Engineer: The target is a DUF3081 domain-containing protein from Kangiella: MSTDIDIRQALRVFQIIVEQGERRGNRHYFKGIYATSGFDGYDVELTDEKVTLSIYFHSRFDLGYKNQLDKEAFLDRIAKIDALRKSKASE

The starting antibody Fv, with heavy (HC) and light (LC) chains each numbered sequentially, is: VH: QVQLVQSGAEVKKPGSSVKVSCKASGYDFTMFSISWVRQAPGQGLEYLGIIRLIVGKSNYNEKFKGRVTITADKSTSTAYMELSSLRSEDTAVYYCAREGFGLLSGDEAFDVWGQGTMVTVSS VL: DVVMTQSPLSLPVTLGQPASISCRSSQSLVDSNGNTLLYWFQQRPGQSPRRLIYKASNRDSGVPDRFSGSGSGTDFTLKISRVEAEDVGVYYCMQGLQGQRTFGQGTKLEIK

Here is the predicted structure of the unmutated complex.
């Protein structure tokens, strides 16, 4: 498992959550992850309410977490959601 | 291969509107942005605006704010640029071009261009 | 707005000779990650623009190695080591740092 943030994967997952997820207030929810975007569309946020990934213009990001296990669980969830695109293609 | 194919040439009267389409293929349409640029005869390139499909937001050159609307239809992988209140100085070739992955700028900025759509505004 | 200024605006060149096009920005094009968001395009007569160089110095696939980009901060150069007949056209620089993209005026390269 990579210890680096795969920003392109995270952006694919953001798209999945917005397109397939349930709207909950100003956010979308899908399979354990909430997604939202800034008012002007220059930043996005993914969170499971323990870990928060913020992605900004020019590939900058911030990852807020308390411990390594929370971070790993979050990134594993992101990877699992991303994998649904491959599964859908085979249908 | 990545391709952007635009709608055909248009002849318009002043005061009317034009809507140019840009159909994308060969890549994940909603993962990239689409920008619009125009070029008046014998002139340089002028930026009109962008739609960032991952977040569904459009931004415009302030010169054209109020007259330009950029939209997209995900089901047909097609972006649109509409210019209203046309004037003779709006006569130009209009191009769409692919921009960066997601919100990002960088390697994909303007890497693929459409073939251009001539819009002629005359009485 | 970021102003992009090219020079020269007209560039007659003898076949086989080098050509150099300058582009200056009104502010630094370096982003917070250290990337320089300067791009070069070629527009041959009657064609759509084609990207040649991205992020100041990276040549696109299929672009001949006689093209090179250099520079940093606010001053940039596109060089063609040996001009060929197919290089005739207009060359534009563009900044990608600000959301509102801006282009240089263009440099028309002609064979004399």
């Amino acid at each position: 498992m990579s210890t680096d943030i795969d920003i392109r994967q995270a952006l694919r997952v953001f798209q999945i959550i917005v397109e397939q997820g349930e709207r909950r207030g100003n956010r979308h929810y899908f399979k354990g992850i909430y997604a939202t975007s800034g008012f002007d569309g220059y930043d996005v946020e993914l969170t499971d309410e323990k870990v928060t990934l913020s992605i900004y213009f020019h590939s900058r990001f911030d990852l807020g977490y308390k411990n390594q296990l929370d971070k790993e669980a979050f990134l594993d969830r992101i990877a699992k959601i991303d994998a649904l695109r491959k599964s859908k293609a085979s249908e | 291969q990545v391709q952007l194919v635009q709608s055909g040439a248009e002849v318009k009267k002043p005061g009317s509107s034009v809507k140019v389409s840009c159909k994308a293929s060969g890549y994940d349409f909603t993962m990239f942005s689409i920008s619009w640029v125009r070029q008046a005869p014998g002139q340089g390139l002028e930026y009109l605006g962008i739609i960032r499909l991952i977040v569904g937001k459009s931004n415009y050159n302030e010169k054209f704010k109020g007259r330009v609307t950029i939209t997209a239809d995900k089901s047909t992988s097609t972006a649109y640029m509409e210019l209203s209140s046309l004037r003779s100085e709006d006569t130009a070739v209009y191009y769409c071009a692919r921009e960066g992955f997601g919100l990002l700028s960088g390697d994909e900025a303007f890497d693929v261009w459409g073939q251009g759509t001539m819009v002629t505004v005359s009485s | 707005d970021v102003v992009m200024t090219q020079s020269p605006l007209s560039l007659p060149v003898t076949l086989g000779q080098p050509a150099s096009i300058s582009c200056r920005s009104s502010q630094s094009l370096v982003d917070s990650n250290g990337n320089t968001l300067l791009y070069w395009f070629q527009q041959r007569p009657g064609q759509s623009p084609r990207r040649l160089i991205y992020k100041a110095s990276n040549r696109d696939s299929g672009v001949p190695d006689r093209f090179s980009g250099s520079g940093s901060g606010t001053d940039f150069t596109l060089k063609i080591s040996r001009v060929e007949a197919e290089d005739v056209g207009v060359y534009y620089c563009m900044q990608g740092l600000q959301g509102q993209r801006t282009f240089g005026q263009g440099t028309k390269l002609e064979i004399k």

Analyst: Every structure and outcome here is computed rather than measured, with each effect coming from a comparison of predicted interfaces.

Engineer: What does G to Y at HC position 102 do?

Analyst: The variant is predicted to bind worse. HC G102, in CDR-H3, only grazes target L11. The model cannot place the variant reliably, so the tyrosine's contacts are unknown, but the loop may need glycine's small size or backbone freedom. The start remains the working design.

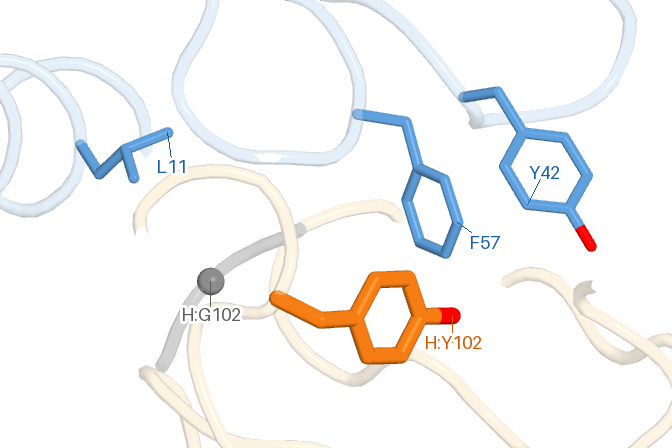
G to Y at HC position 102, overlaid on the earlier pose, with the old residue gray, the new orange, and target L11, Y42 and F57 blue. Dashes in these pictures mark polar contacts in a single prediction; a bond that most other predictions lack is treated as absent in the text.

Engineer: How about three HC substitutions: D to S at position 28, R to L at 52 and I to L at 54?

Analyst: Together they are predicted to weaken binding and are dropped. HC D28 forms a salt bridge with target R85, HC R52 hydrogen-bonds to the backbone of target D40 and G41, and HC I54 rests against target L11 and F14. The new side chains have no dependable placement, and the blame cannot be divided.

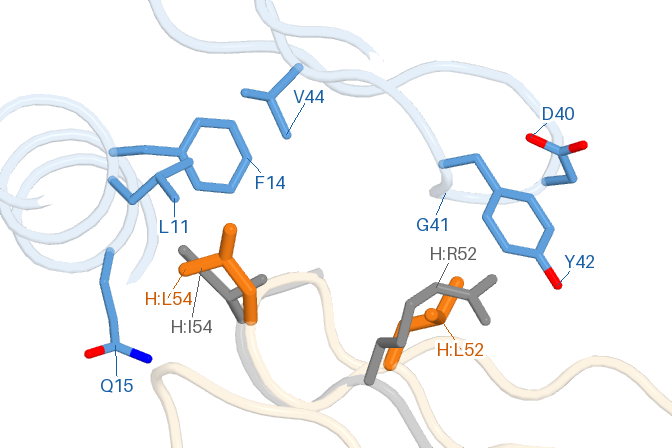
R to L at HC position 52 and I to L at 54, near target L11, F14, D40, G41 and Y42.

Engineer: And HC T to L at position 30, F to T at 101 and L to S at 103?

Analyst: That is a far poorer predicted binder, so the working design stands. HC T30 hydrogen-bonds to target Q15, HC F101 lies against target R8 and L11, and HC L103 meets target D43 and V44. The new arrangement is uncertain, but removing a hydrogen-bonding hydroxyl and two hydrophobic side chains plausibly costs both polar and nonpolar contact.

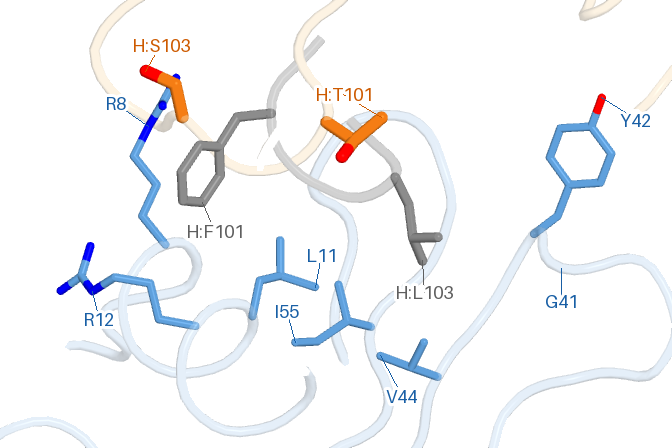
F to T at HC position 101 and L to S at 103, overlaid on the earlier pose near target R8, L11 and V44.

Engineer: What about L to Y at HC position 103 alone?

Analyst: It is expected to be a weaker binder, and leucine stays. Leucine contacts the target strand at D43 and V44, while the tyrosine's position is unresolved. Its hydroxyl may be awkward to bury there, though that is only an inference.

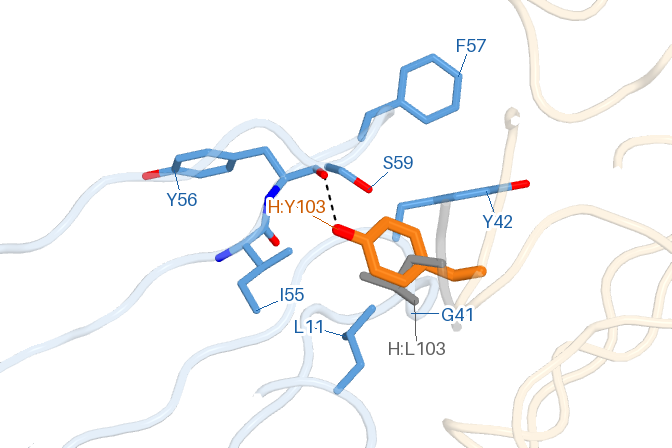
L to Y at HC position 103, with target L11, Y42, I55 and Y56.

Engineer: What follows from HC D to Y at position 28 with F to E at 101?

Analyst: The pair is predicted to diminish binding and is set aside. It removes the charge that pairs with target R85 and the ring that covers target R8 and L11. Glutamate might seem a natural partner for that R8, but no trustworthy structure emerges to support the pairing.

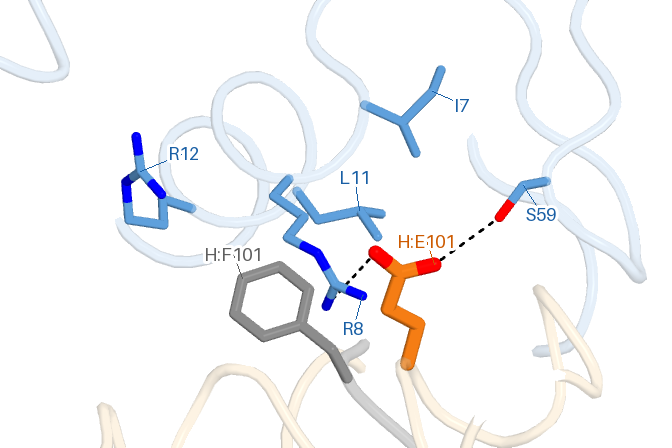
F to E at HC position 101, with target I7, R8, L11 and R12.

Engineer: This step combines HC V to L at position 55, HC L to F at 103 and LC L to Q at 37. How does it fare?

Analyst: It is predicted to bind worse, so nothing carries forward. HC V55 sits against target F14, S37 and G41, HC L103 against target D43 and V44, and LC L37 against target H58. With three sites altered and the new geometry unclear, no single substitution can be held responsible.

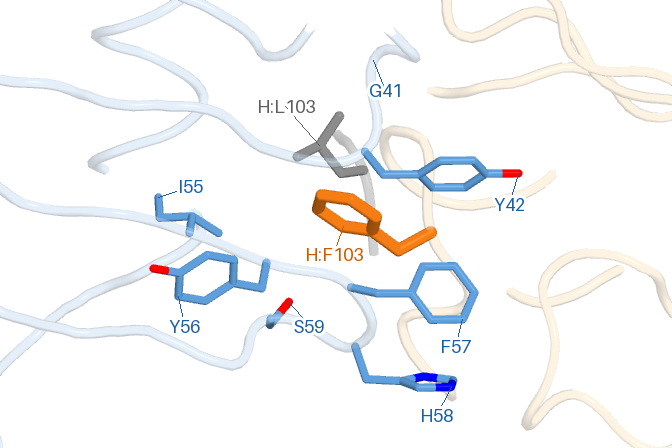
L to F at HC position 103, with target Y42, I55, Y56 and F57.

Engineer: And G to I at HC position 102?

Analyst: Isoleucine gives a poorer predicted binder, again without a reliable structure. Two quite different large side chains now fall short of glycine, which hardly reaches target L11. That suggests a constraint of space or loop shape, and glycine stays.

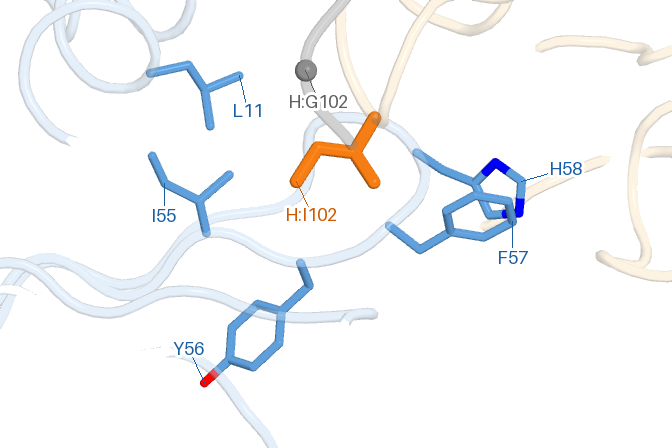
G to I at HC position 102, overlaid on the earlier pose near target L11, I55 and F57.

Engineer: What does F to D at HC position 101 give?

Analyst: It is predicted to weaken binding, so phenylalanine is retained. Where the aspartate would sit is uncertain, but a short, charged group probably cannot replace a broad ring against target L11 and the long side chain of target R8.

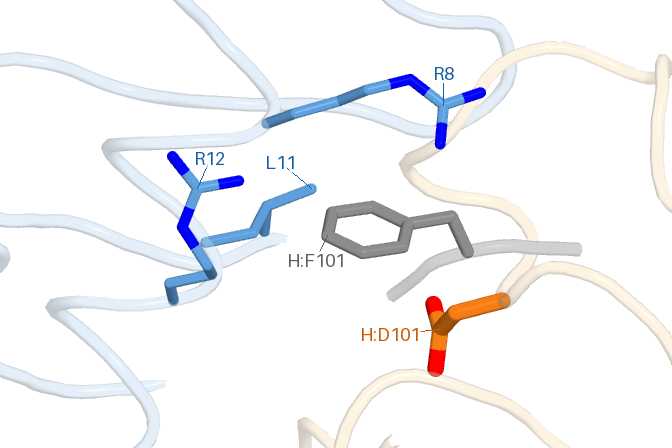
F to D at HC position 101, overlaid on the earlier pose near target R8, L11 and R12.

Engineer: How about HC M to L at position 31 with R to I at 52?

Analyst: This variant is predicted to bind better and becomes the working design. In CDR-H1, L31 keeps methionine's contacts with target L11 and R12 but not Q15. In CDR-H2, I52 gives up arginine's hydrogen bonds to the backbone of target D40 and G41 and lies against target G41 and Y42. Some packing elsewhere also disappears, so the contacts do not explain the gain, and neither substitution is tested alone.

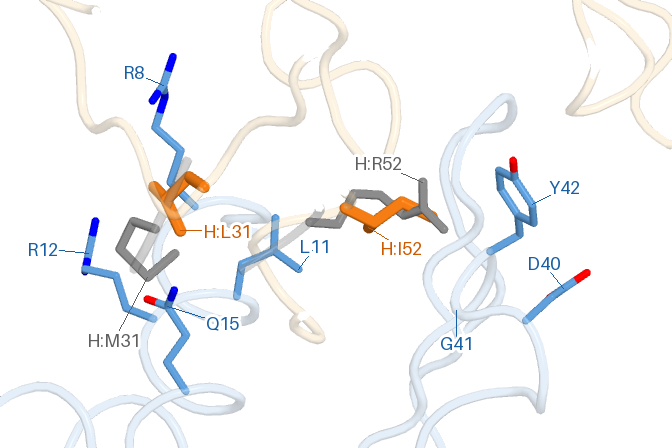
M to L at HC position 31 and R to I at 52, with target L11, R12, Q15, G41 and Y42.

Engineer: What happens with G to K at LC position 99?

Analyst: It is predicted to boost binding greatly, and it joins the working design. The glycine in CDR-L3 only brushes target Y42. Lysine forms a salt bridge with target D40 and lies along target Y42 and F57. It seems to suit this spot twice over, offering a hydrocarbon stem to the aromatic rings and a positive tip to the acid.

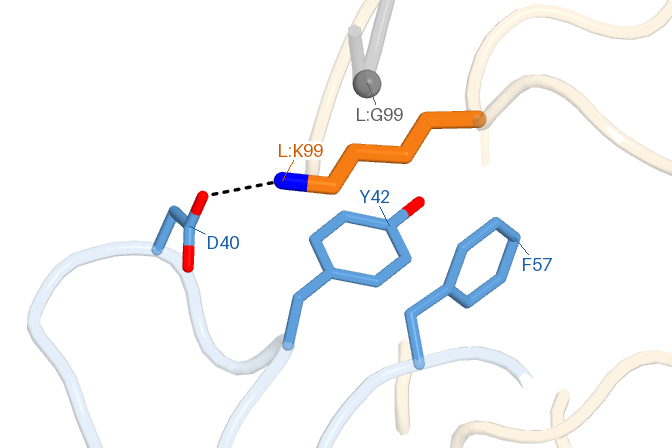
G to K at LC position 99, with target D40, Y42 and F57.

Engineer: And HC V to T at position 55, with LC L to I at 97 and LC R to Y at 101?

Analyst: Predicted binding is about the same, so the working design is unchanged. HC T55 loses valine's contact with target F14 but adds a hydrogen bond to the backbone of target G41. LC I97 lacks leucine's backbone hydrogen bond to target H58, and LC Y101 loses arginine's marginal contact with target F57. HC K57 also loses hydrogen bonds to the target backbone at G38 and F39. Gains and losses may cancel.

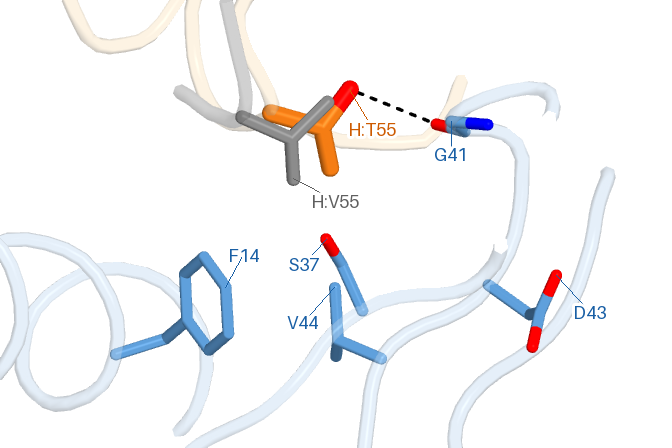
V to T at HC position 55, with target F14, S37 and G41.

Engineer: What about F to T at HC position 101 by itself?

Analyst: The result is a poorer predicted binder and is not kept. Threonine still reaches target R8 but no longer L11, and HC I54 loses target F14, despite new contacts elsewhere. Taken with the aspartate result, this suggests the ring matters for covering the hydrophobic part of the target helix.

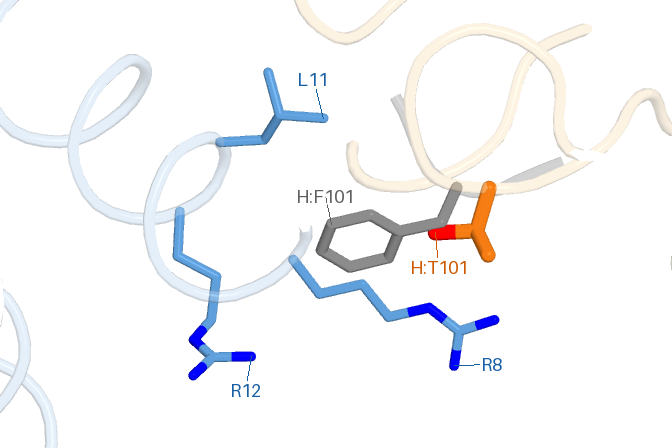
F to T at HC position 101, with target R8, L11 and R12.

Engineer: This step has HC V to T at position 55, HC L to F at 103 and LC L to Y at 37. How does it fare?

Analyst: It is expected to be a stronger binder, and all three enter the working design. HC L103 by now touches target Y42, V44 and Y56; phenylalanine keeps those and adds L11, D43 and I55. HC T55 again trades target F14 for a hydrogen bond to the G41 backbone, and LC Y37 keeps the contact with target H58. Phenylalanine's wider reach is a tempting explanation, but it is not isolated, and it also appears in an earlier, poorer combination on a different background.

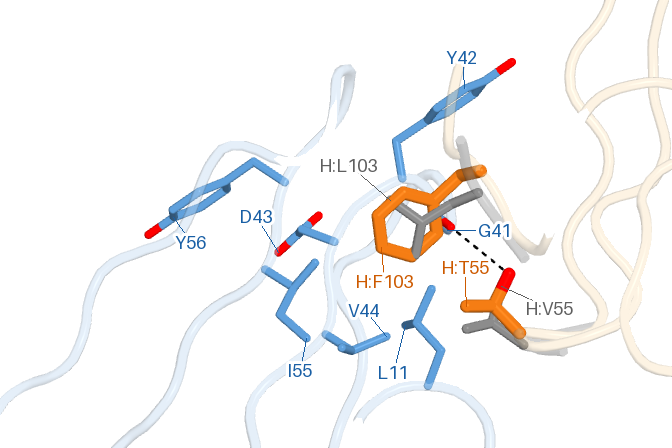
L to F at HC position 103 and V to T at 55, with target L11, G41, Y42, V44 and Y56.

Engineer: What comes of HC T to S at position 30, HC A to L at 109 and LC Q to P at 100?

Analyst: They are predicted to diminish binding sharply and are discarded. HC S30 keeps the backbone hydrogen bond to target Q15 but loses the one from threonine's side chain. The other two positions have no consistent target contact before or after. The contacts hardly account for so large a drop; the bulkier leucine or the rigid proline may disturb the antibody's own loops.

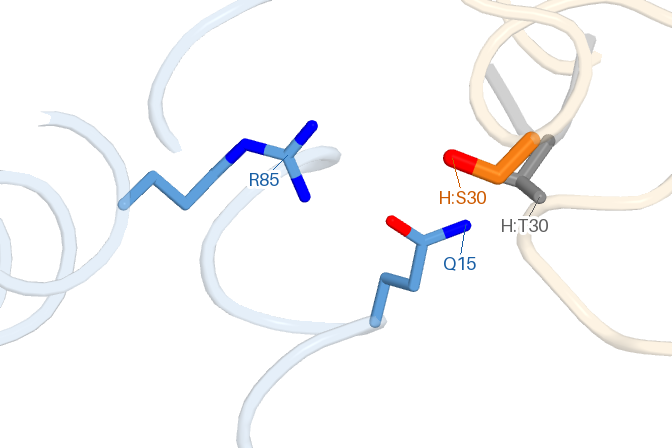
T to S at HC position 30, with target Q15 and R85.

Engineer: And LC Y to L at position 37 with L to Y at 97?

Analyst: Predicted binding barely changes, and the working design stays. LC L37 largely withdraws from target H58, while LC Y97 settles against that histidine and preserves the backbone hydrogen bond to it. A ring at either position may serve about equally well.

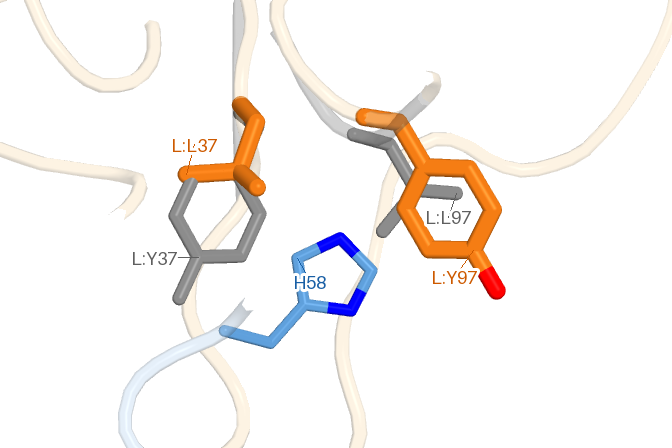
Y to L at LC position 37 and L to Y at 97, with target H58.

Engineer: How about HC N to R at position 59 with LC G to N at 96?

Analyst: This is an essentially equivalent predicted binder and is not adopted. HC R59 exchanges asparagine's hydrogen bond to the backbone of target D40 for simple contact, without a salt bridge, and still meets target Y42. LC N96, like glycine, only skims target F57 and H58. A new hydrogen bond from LC R101 to target Y42 brings no evident net benefit.

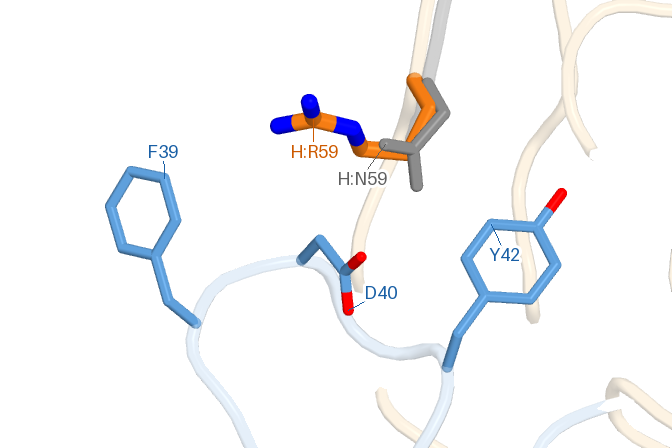
N to R at HC position 59, with target F39, D40 and Y42.

Engineer: What about HC I to V at position 52, LC Y to Q at 37 and LC K to L at 99?

Analyst: That variant is predicted to bind far worse and is dropped. HC V52 still touches target Y42, and LC Q37 still touches target H58. LC L99 retains contact with target Y42 and F57 but cannot form the salt bridge to D40. The missing charge is the likeliest cause, although the other substitutions may contribute.

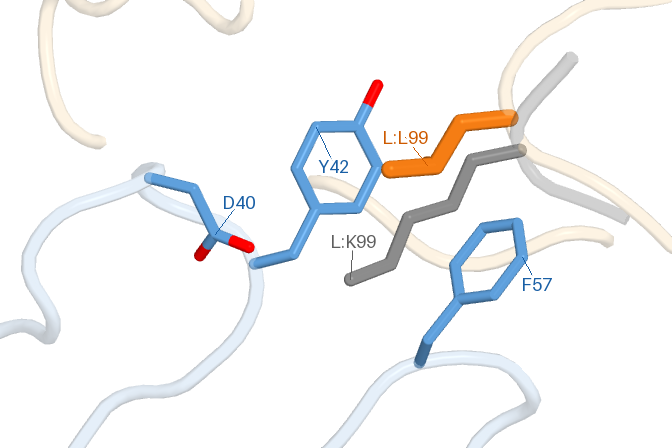
K to L at LC position 99, with target D40, Y42 and F57.

Engineer: And HC F to V at position 103 with LC K to I at 99?

Analyst: It is expected to be a much weaker binder, so neither is kept. LC I99 likewise holds the aromatic contacts and loses the bridge to target D40. HC V103 keeps target Y42 and gains F57 and a backbone hydrogen bond with H58, but gives up L11, D43, V44, I55 and Y56. The salt bridge from HC K74 to target E19 also goes. Either substitution, or both, could drive the loss.

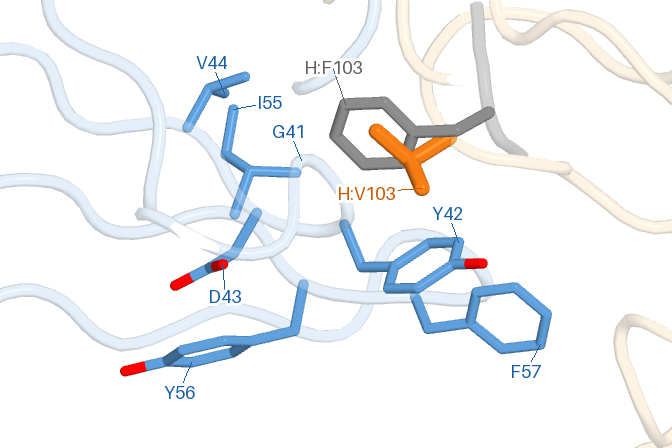
F to V at HC position 103, with target Y42, D43, V44, I55, Y56 and F57.

Engineer: Which design comes out best overall?

Analyst: The working design with HC L31, I52, T55 and F103 and LC Y37 and K99, which is predicted to bind far better than the start: VH: QVQLVQSGAEVKKPGSSVKVSCKASGYDFTLFSISWVRQAPGQGLEYLGIIILITGKSNYNEKFKGRVTITADKSTSTAYMELSSLRSEDTAVYYCAREGFGFLSGDEAFDVWGQGTMVTVSS VL: DVVMTQSPLSLPVTLGQPASISCRSSQSLVDSNGNTYLYWFQQRPGQSPRRLIYKASNRDSGVPDRFSGSGSGTDFTLKISRVEAEDVGVYYCMQGLQKQRTFGQGTKLEIK

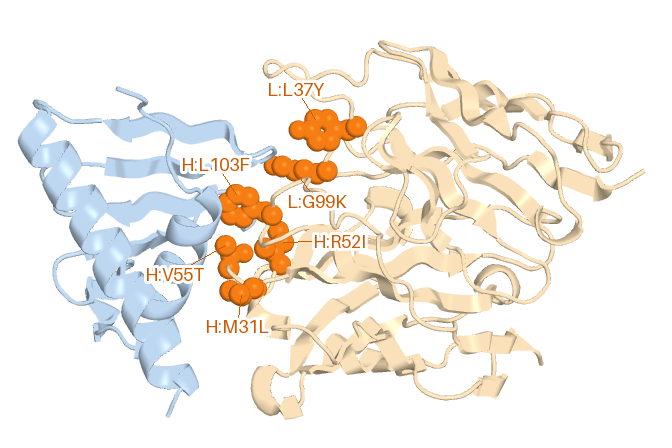
The whole final complex, with the target pale blue, the binder pale orange and side chains that differ from the start as orange spheres.

Engineer: So what does this target want from a binder?

Analyst: The predictions favor a long, positive side chain at LC position 99, where lysine pairs with target D40 while lying against Y42 and F57. That is the clearest single gain. In CDR-H3 they favor phenylalanine at HC 101 over target R8 and L11, glycine at HC 102 and, in the final combination, phenylalanine at HC 103 among target L11, Y42, V44 and Y56.

Around that core, hydrophobic HC I54 and L104 meet the target helix, HC I52 meets target Y42, and LC Y37 and L97 hold target H58. Polar HC T55, K57 and N59 hydrogen-bond to the target backbone from G38 to G41, and HC T30 to target Q15. HC D28, K74 and E108 form salt bridges with target R85, E19 and R8, respectively, though none of these surrounding positions is tested alone.

The predictions argue against bulk at HC 102, small polar or acidic residues at HC 101, and tyrosine at HC 103. On the evidence of combined substitutions, they also disfavor a purely hydrophobic residue at LC 99, which keeps the packing but loses the charge.